Q: The target is a nucleotidyltransferase from Bacteroidota: MLQTQTVSENTLALIKRLMADPQLNDFLLVGGTALALTIGHRLSVDIDLFAFDSFDAALIANHLKSVYYAEEVKPRESSLICFIDQVKVDLITHPYPEVSPHNQIDGIRIMSLSDIAAMKLHAIVRSGSRLKDFVDICFLLEKMPLAEMYAAYEEKYSPHSRAAVARMALTDTSGVNLNDEIRLSYLSFNWEATKQRLQEALEFTQKIFPAMKQNRIRNDPPEKKRGFRM

The starting nanobody, numbered sequentially, is: DVQLVESGGGLVQAGGSLRLSCAASGFTVNNVLMYWGRQAPGKGREWVSGILPNRDATAYASSVKGRFTISRDNAKNTLYLQMNNLKPEDTALYYCARDSEDSGDPDDLGYWGQGTQVTVSS

Predicted complex (target, then binder):
């Protein structure tokens, strides 16, 4: 069941329209919005669409301009960035096989959690500056252990990917841009709690974590404990 | 326009040390994932060590951890592999490489040099 509270009604309607478009049949919803719709952990605003095969970016750009009134359309060799109703839409050729079959839910073709995990690890290896990538791994740990994410990463991006490299990238959070905005669905964002879970996962790679609870900072009596529910 | 040139290989006795260099042109080594690989006679390619872009974090294959050290000199745009306590099983053609992700093509294994031979005698 999709966690539609993680996206605006306008964004969800646009995703469904894009999924129903015959010119875009080969595209899967991926990235942060695919993850947010699947596990419900945070708000997400961008639409990322991946196709395995190359596409004619100029042809698709003209289609998006005429049918969706897309703005700031920037086609490239194997990618396309535009804005539709102020929603950023990225279309990218991603010629890496699926580790697990994608899902189709409510007319939306969504990349599997294993594939999303592999892609998030890859993004952290290549950059390591985006706060949301670390946050996304942190919540993925509630669904699968880090060891499974490493296995997906090595399978998807063979032969250049290595669990050892992903481990080191997860360990080194010094480059993370903490000015990035994160809005969790049911929690206040806490970077220290995020780092603490990641550090524990790095040590105990087979652990699946319980739902994260809000850290309470109030003058309630010391013997009382409260949490927020997801 | 991308070029990687390895040097510093040679013949060395077991227990010895070598320092390999990889001079890069056409791109900035600090901005991409860089790694060393090796290929022993009659075997497939083996990943040896990697260094993360814009970070000091490094990773090593279990067979070389504690003996090899990867580093880079951004002023010289050069990647290094310091190899200590060398063993006969370290005998291989060593090559540096950069990650292929810039192309988005999984059949494009990235850019690598021609390699430098390391031979460790018993």
């Amino acid at each position: 069941m999709l966690q539609t509270q993680t996206v605006s009604e306008n964004t969800l309607a646009l995703i469904k329209r894009l999924m129903a478009d015959p010119q875009l049949n080969d595209f899967l919803l991926v990235g942060g919005t695919a993850l947010a719709l699947t596990i419900g952990h945070r708000l997400s605003v961008d639409i990322d669409l991946f196709a395995f095969d190359s596409f004619d970016a100029a042809l698709i750009a003209n289609h998006l301009k005429s049918v969706y009134y897309a703005e700031e359309v920037k086609p490239r060799e194997s990618s396309l960035i535009c804005f539709i109703d102020q929603v950023k839409v990225d279309l990218i050729t991603h010629p890496y096989p699926e580790v697990s079959p994608h899902n189709q839910i409510d007319g939306i073709r969504i990349m599997s959690l294993s594939d999303i995990a592999a892609m998030k690890l890859h993004a952290i290896v290549r950059s390591g500056s985006r706060l949301k990538d670390f946050v996304d791994i942190c919540f993925l740990l509630e669904k699968m252990p880090l060891a499974e994410m490493y296995a997906a990463y090595e399978e998807k991006y063979s032969p250049h990917s290595r669990a050892a490299v992903a481990r080191m990238a997860l360990t080194d959070t010094s480059g993370v841009n903490l000015n990035d905005e994160i809005r969790l669905s049911y929690l206040s964002f806490n970077w220290e709690a995020t780092k603490q879970r990641l550090q524990e996962a790095l040590e105990f790679t087979q652990k699946i974590f319980p739902a994260m609870k809000q850290n309470r900072i109030r003058n309630d009596p010391p013997e009382k404990k409260r949490g927020f529910r997801m | 326009d991308v070029q990687l040139v390895e040097s510093g290989g040679g013949l060395v006795q077991a227990g010895g040390s070598l320092r390999l260099s990889c001079a890069a042109s056409g791109f900035t080594v600090n901005n991409v994932l860089m790694y060393w690989g090796r290929q022993a006679p009659g075997k497939g390619r083996e990943w040896v060590s990697g260094i993360l872009p814009n970070r000091d974090a490094t990773a090593y294959a279990s067979s070389v951890k504690g003996r090899f050290t990867i580093s880079r000199d951004n002023a010289k745009n050069t990647l290094y592999l310091q190899m200590n306590n060398l063993k006969p099983e370290d005998t291989a053609l060593y090559y540096c490489a950069r990650d292929s992700e810039d192309s988005g093509d999984p059949d494009d294994l990235g850019y690598w040099g021609q390699g430098t031979q390391v031979t460790v005698s018993s």

A: All structures and binding changes here are computed predictions, not measurements.

Q: Say whether S103->E, in the binder's CDR3, raises binding.

A: It does, by prediction, and this variant becomes the current lead. Serine has no steady partner, whereas glutamate hydrogen-bonds to the target's H94 and Y157 and rests against both rings. Engaging this patch plausibly explains the gain, though other contacts shift too: binder L33 meets target V125 and binder D99 bonds to target H122, while binder A57 and A59 lose touch with target D172 and M168, respectively.

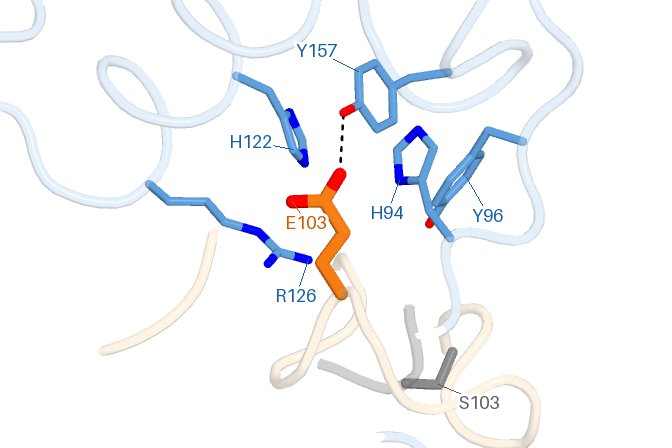
S103->E near target H94, H122 and Y157, with the old side chain gray, the new one orange and target residues blue. The close-ups each come from a single predicted structure, whose polar contacts are dashed; the description keeps to bonds found in a majority of the models.

Q: Does Y35->D, in CDR1, compromise recognition of the target?

A: Yes, predicted recognition suffers, so Y35 stays. The tyrosine lies against target H160 and hydrogen-bonds to it. Aspartate only grazes that histidine, probably because it is too short. The bond between binder D99 and target H122 also disappears.

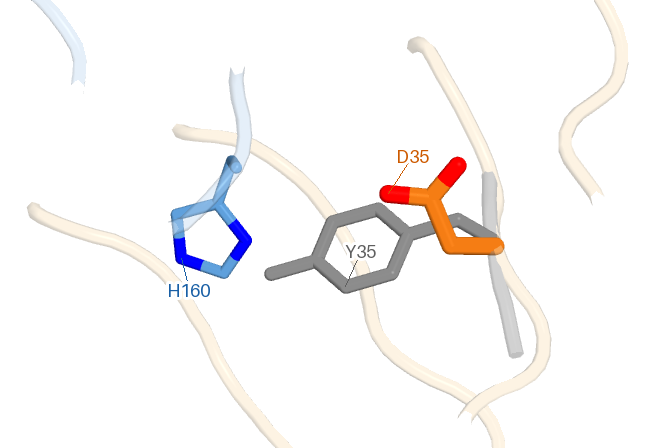
Y35->D beside target H160.

Q: Rate Y35->Q as a modification at the same position.

A: Neutral, most likely: modelled binding is about the same, and the current lead keeps tyrosine. Glutamine trades the tyrosine's contacts for a hydrogen bond to the backbone of target H160, and binder W112 settles against that histidine. This suggests that a polar side chain with enough reach can stand in for the ring.

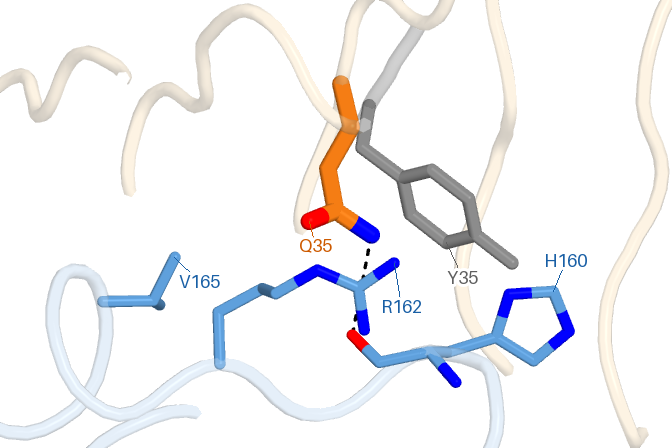
Y35->Q with target H160, R162 and V165.

Q: Should R55->Y, in CDR2, go into affinity maturation?

A: No; it is predicted to undermine binding severely. Arginine hydrogen-bonds to the backbone of target I124, V125 and S127. With tyrosine, the binder cannot be placed reliably, so there are no new contacts to describe. Arginine's guanidinium group can donate to several backbone carbonyls at once, which a lone hydroxyl presumably cannot match.

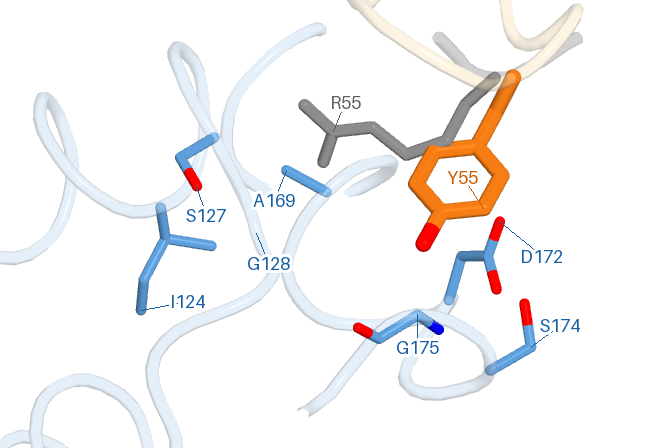
R55->Y with target I124, S127 and D172.

Q: Say whether S100->D, in CDR3, raises binding.

A: It doesn't; it lowers predicted binding, and serine stays. Both residues hydrogen-bond to target R126 through their own backbone, so the contacts do not explain the loss.

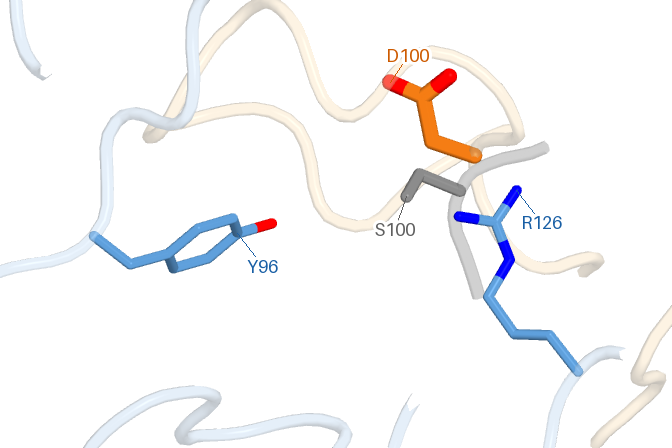
S100->D beside target Y96 and R126.

Q: Does the neighboring substitution D99->H compromise recognition?

A: Yes, recognition is computed to weaken, and the current lead stands. Aspartate hydrogen-bonds to target H122, while histidine merely leans on it. Binder L109 gains contact with target H160, but binder Y35 loses its hydrogen bond there. The added packing apparently fails to make up for the lost polar bonds.

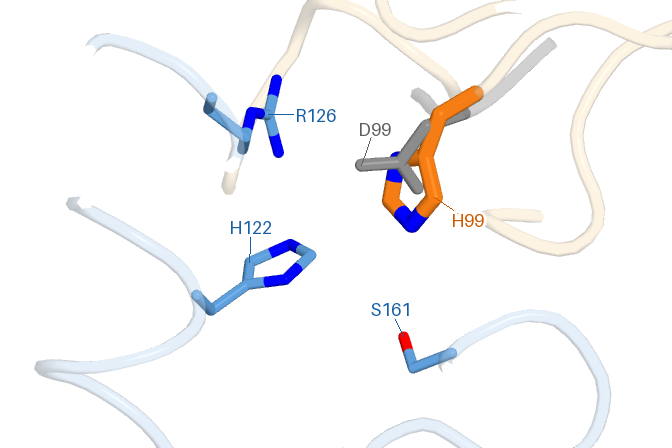
D99->H with target H122, R126 and S161.

Q: How would you rate E103->P?

A: Most likely neutral for predicted binding, so glutamate remains for this round. Proline gives up the hydrogen bonds to target H94 and Y157 and only brushes T93, H94, P95, Y96, H122 and R126. Those bonds therefore seem replaceable. Light contact across the patch, or a stiffer loop, may compensate.

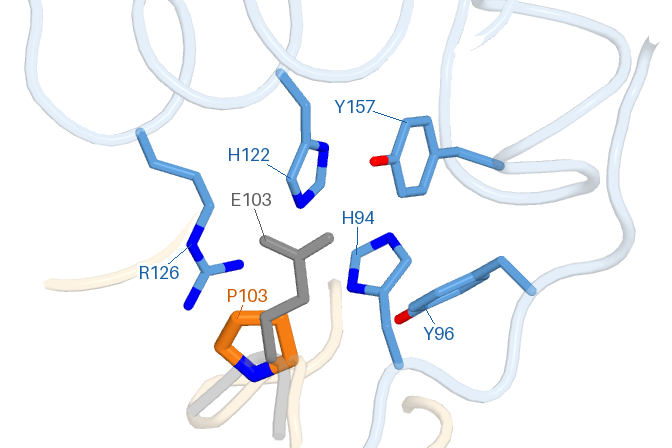
E103->P with target H94, Y96, H122, R126 and Y157.

Q: Should E103->Y be carried forward?

A: Yes; it is expected to boost binding, and it enters the current lead. In place of glutamate's bonds to target H94 and Y157, tyrosine nestles against F50, H94, H122 and R126. A broad ring suits aromatic neighbors and the flat face of an arginine, so better packing is the likely reason. Binder D99 also gains contact with target H160.

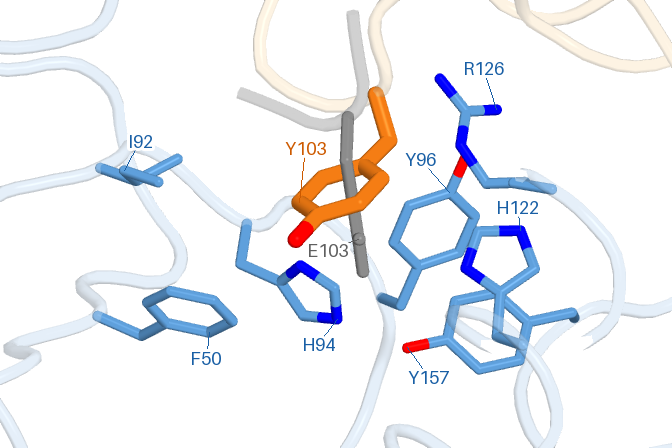
E103->Y with target F50, H94, H122, R126 and Y157.

Q: Say whether E101->L, also in CDR3, raises binding.

A: It does in the prediction, and the current lead takes on L101. Either residue makes a backbone hydrogen bond to target R126, so the contacts offer no explanation. Removing a negative charge from an acidic loop might help, but that is conjecture.

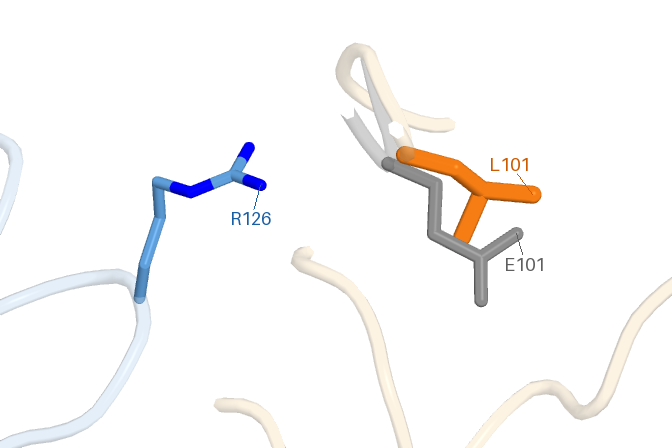
E101->L beside target R126.

Q: With L101 and Y103 in place, does S100->D compromise recognition?

A: Yes, and the predicted loss is large, so S100 is kept. In this background serine hydrogen-bonds to target R126 through both its side chain and its backbone. Aspartate loses those bonds and only skims target Y96 and R126. Binder P53 also parts from target V125, and binder W112 from target P159 and H160. An acid near an arginine looks attractive, yet both rounds with this substitution suggest that the small, neutral serine fits better.

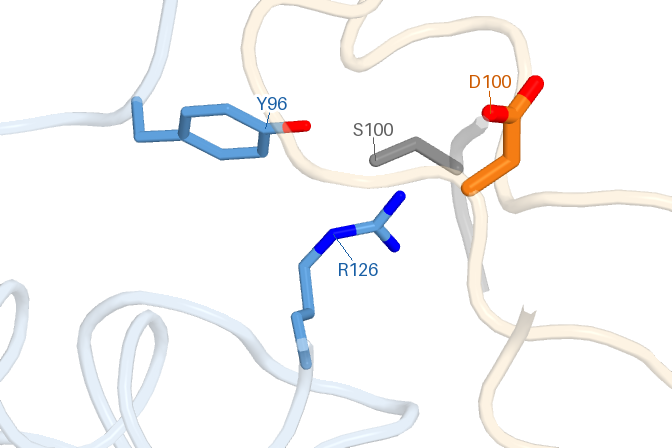
S100->D in the binder carrying L101 and Y103, beside target Y96 and R126.

Q: Rate the CDR3 pair D102->Y/Y103->E.

A: Beneficial, most likely: computed binding improves, and both join the current lead. At position 102, aspartate has only glancing contact with target R76 and R126, and tyrosine only with R126. Position 103 exchanges its aromatic packing for a hydrogen bond to target H94. Binder P106 gains contact with target T93, while binder A57 leaves target M168. Since tyrosine beat glutamate at 103 earlier, it is tempting to credit Y102. But neither substitution is tested alone in this background, and the contacts give no clear cause, so the gain belongs to the pair.

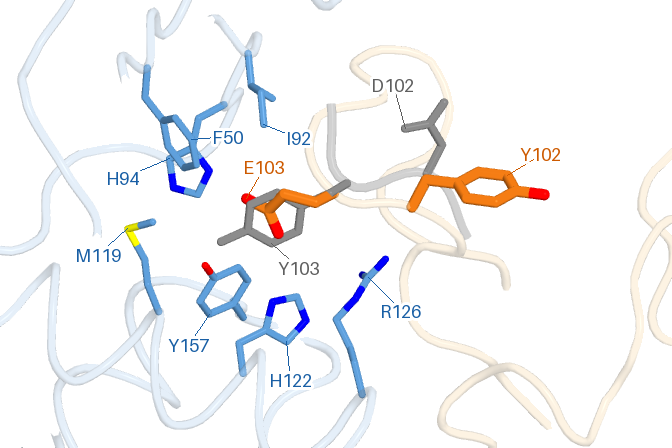
D102->Y/Y103->E with target F50, H94, H122 and R126.

Q: Should R55->K/P106->N go into affinity maturation?

A: No; modelled binding falls sharply, and no dependable arrangement of the complex emerges. In the current lead, R55 bonds to the target backbone from I124 through S127, and P106 in CDR3 sits against target S78, T93 and P95. Lysine keeps the charge but lacks arginine's spread of hydrogen-bond donors, while asparagine lacks proline's rigid ring. The result with R55->Y makes the arginine a suspect, although either substitution could be responsible.

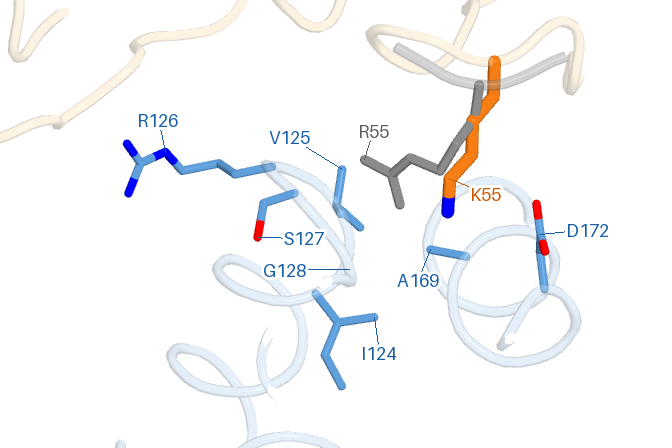
R55->K with target I124, V125, R126 and S127.

Q: Say whether Y35->S raises binding.

A: It doesn't; predicted binding drops, and tyrosine stays. Serine hardly reaches target H160, losing the tyrosine's hydrogen bond and packing, and binder L109 loses its backbone bond to the same histidine. Binder D99 lets go of target H122, and binder P106 of target T93. Binder D99 and E103 gain salt bridges to target R126, and E103 a bond to H122, evidently without offsetting the damage. Across tyrosine, glutamine, aspartate and serine, what seems to matter is being long enough to bond with H160.

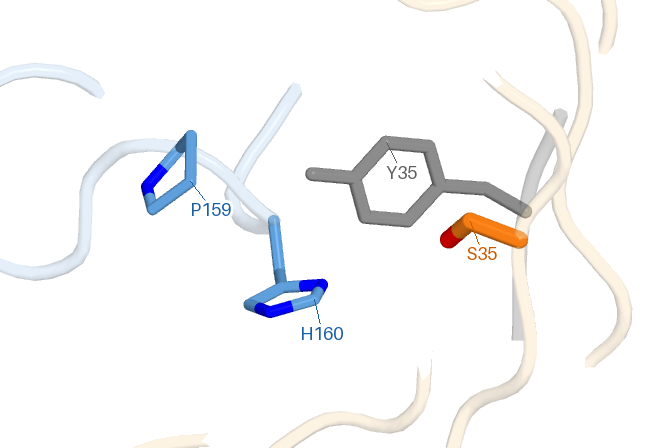
Y35->S beside target P159 and H160.

Q: Does L33->V, in CDR1, compromise recognition?

A: Yes, predicted recognition is badly compromised, so leucine is retained. Leucine spans the target's helical residues V125 and V165, whereas the shorter valine reaches only V125. Binder P53, R55 and D99 also lose packing against target V125, S127 and H160, respectively, although D99 gains a salt bridge to target R126. Leucine probably fills a hydrophobic gap that helps seat the surrounding loops.

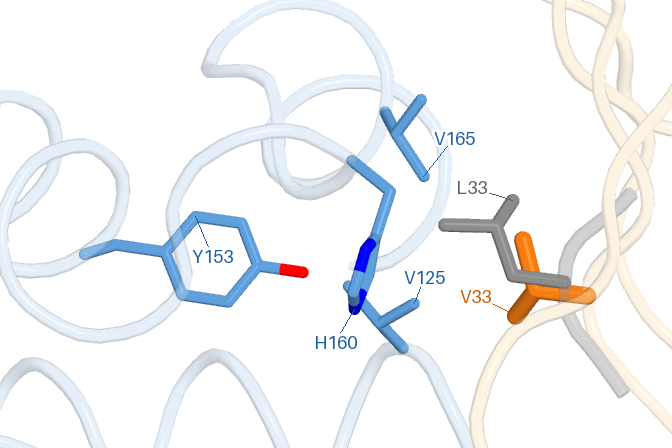
L33->V with target V125, Y153, H160 and V165.

Q: Which design ranks best overall?

A: The one that differs from the start by E101->L/D102->Y/S103->E. It is predicted to bind far better than the starting nanobody, and its interface is modelled with confidence.

Its sequence is: DVQLVESGGGLVQAGGSLRLSCAASGFTVNNVLMYWGRQAPGKGREWVSGILPNRDATAYASSVKGRFTISRDNAKNTLYLQMNNLKPEDTALYYCARDSLYEGDPDDLGYWGQGTQVTVSS

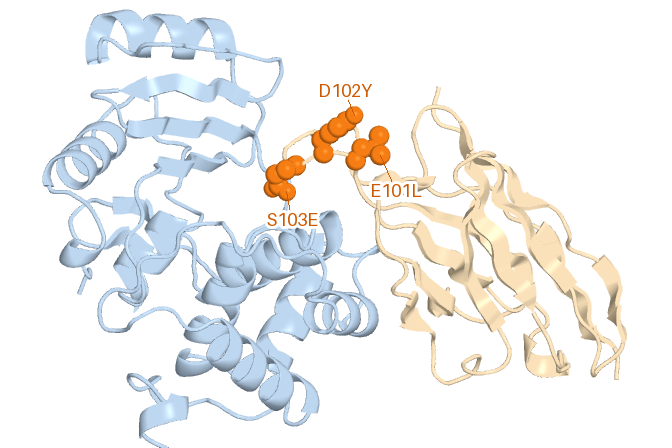
The whole final complex, with the target pale blue, the binder pale orange and the side chains that differ from the start as orange spheres.

Q: What does this target want from a binder?

A: The predictions favor arginine at binder position 55 to bond with the target's I124 to S127 backbone, and leucine at 33 to bridge target V125 and V165. Position 35 calls for a side chain that can hydrogen-bond to target H160, either tyrosine or glutamine. In CDR3, they favor aspartate at 99 for target H122 and serine at 100 for target R126.

Binder position 103 is more permissive, accepting glutamate, proline or tyrosine near target H94. Tyrosine does best as a single substitution, but the top design pairs glutamate with Y102. Leucine is preferred to glutamate at 101, for unclear reasons.

The predictions argue against shortening L33, placing short polar residues at 35, and putting histidine at 99 or aspartate at 100. They also discourage giving up R55, whether alone or together with P106.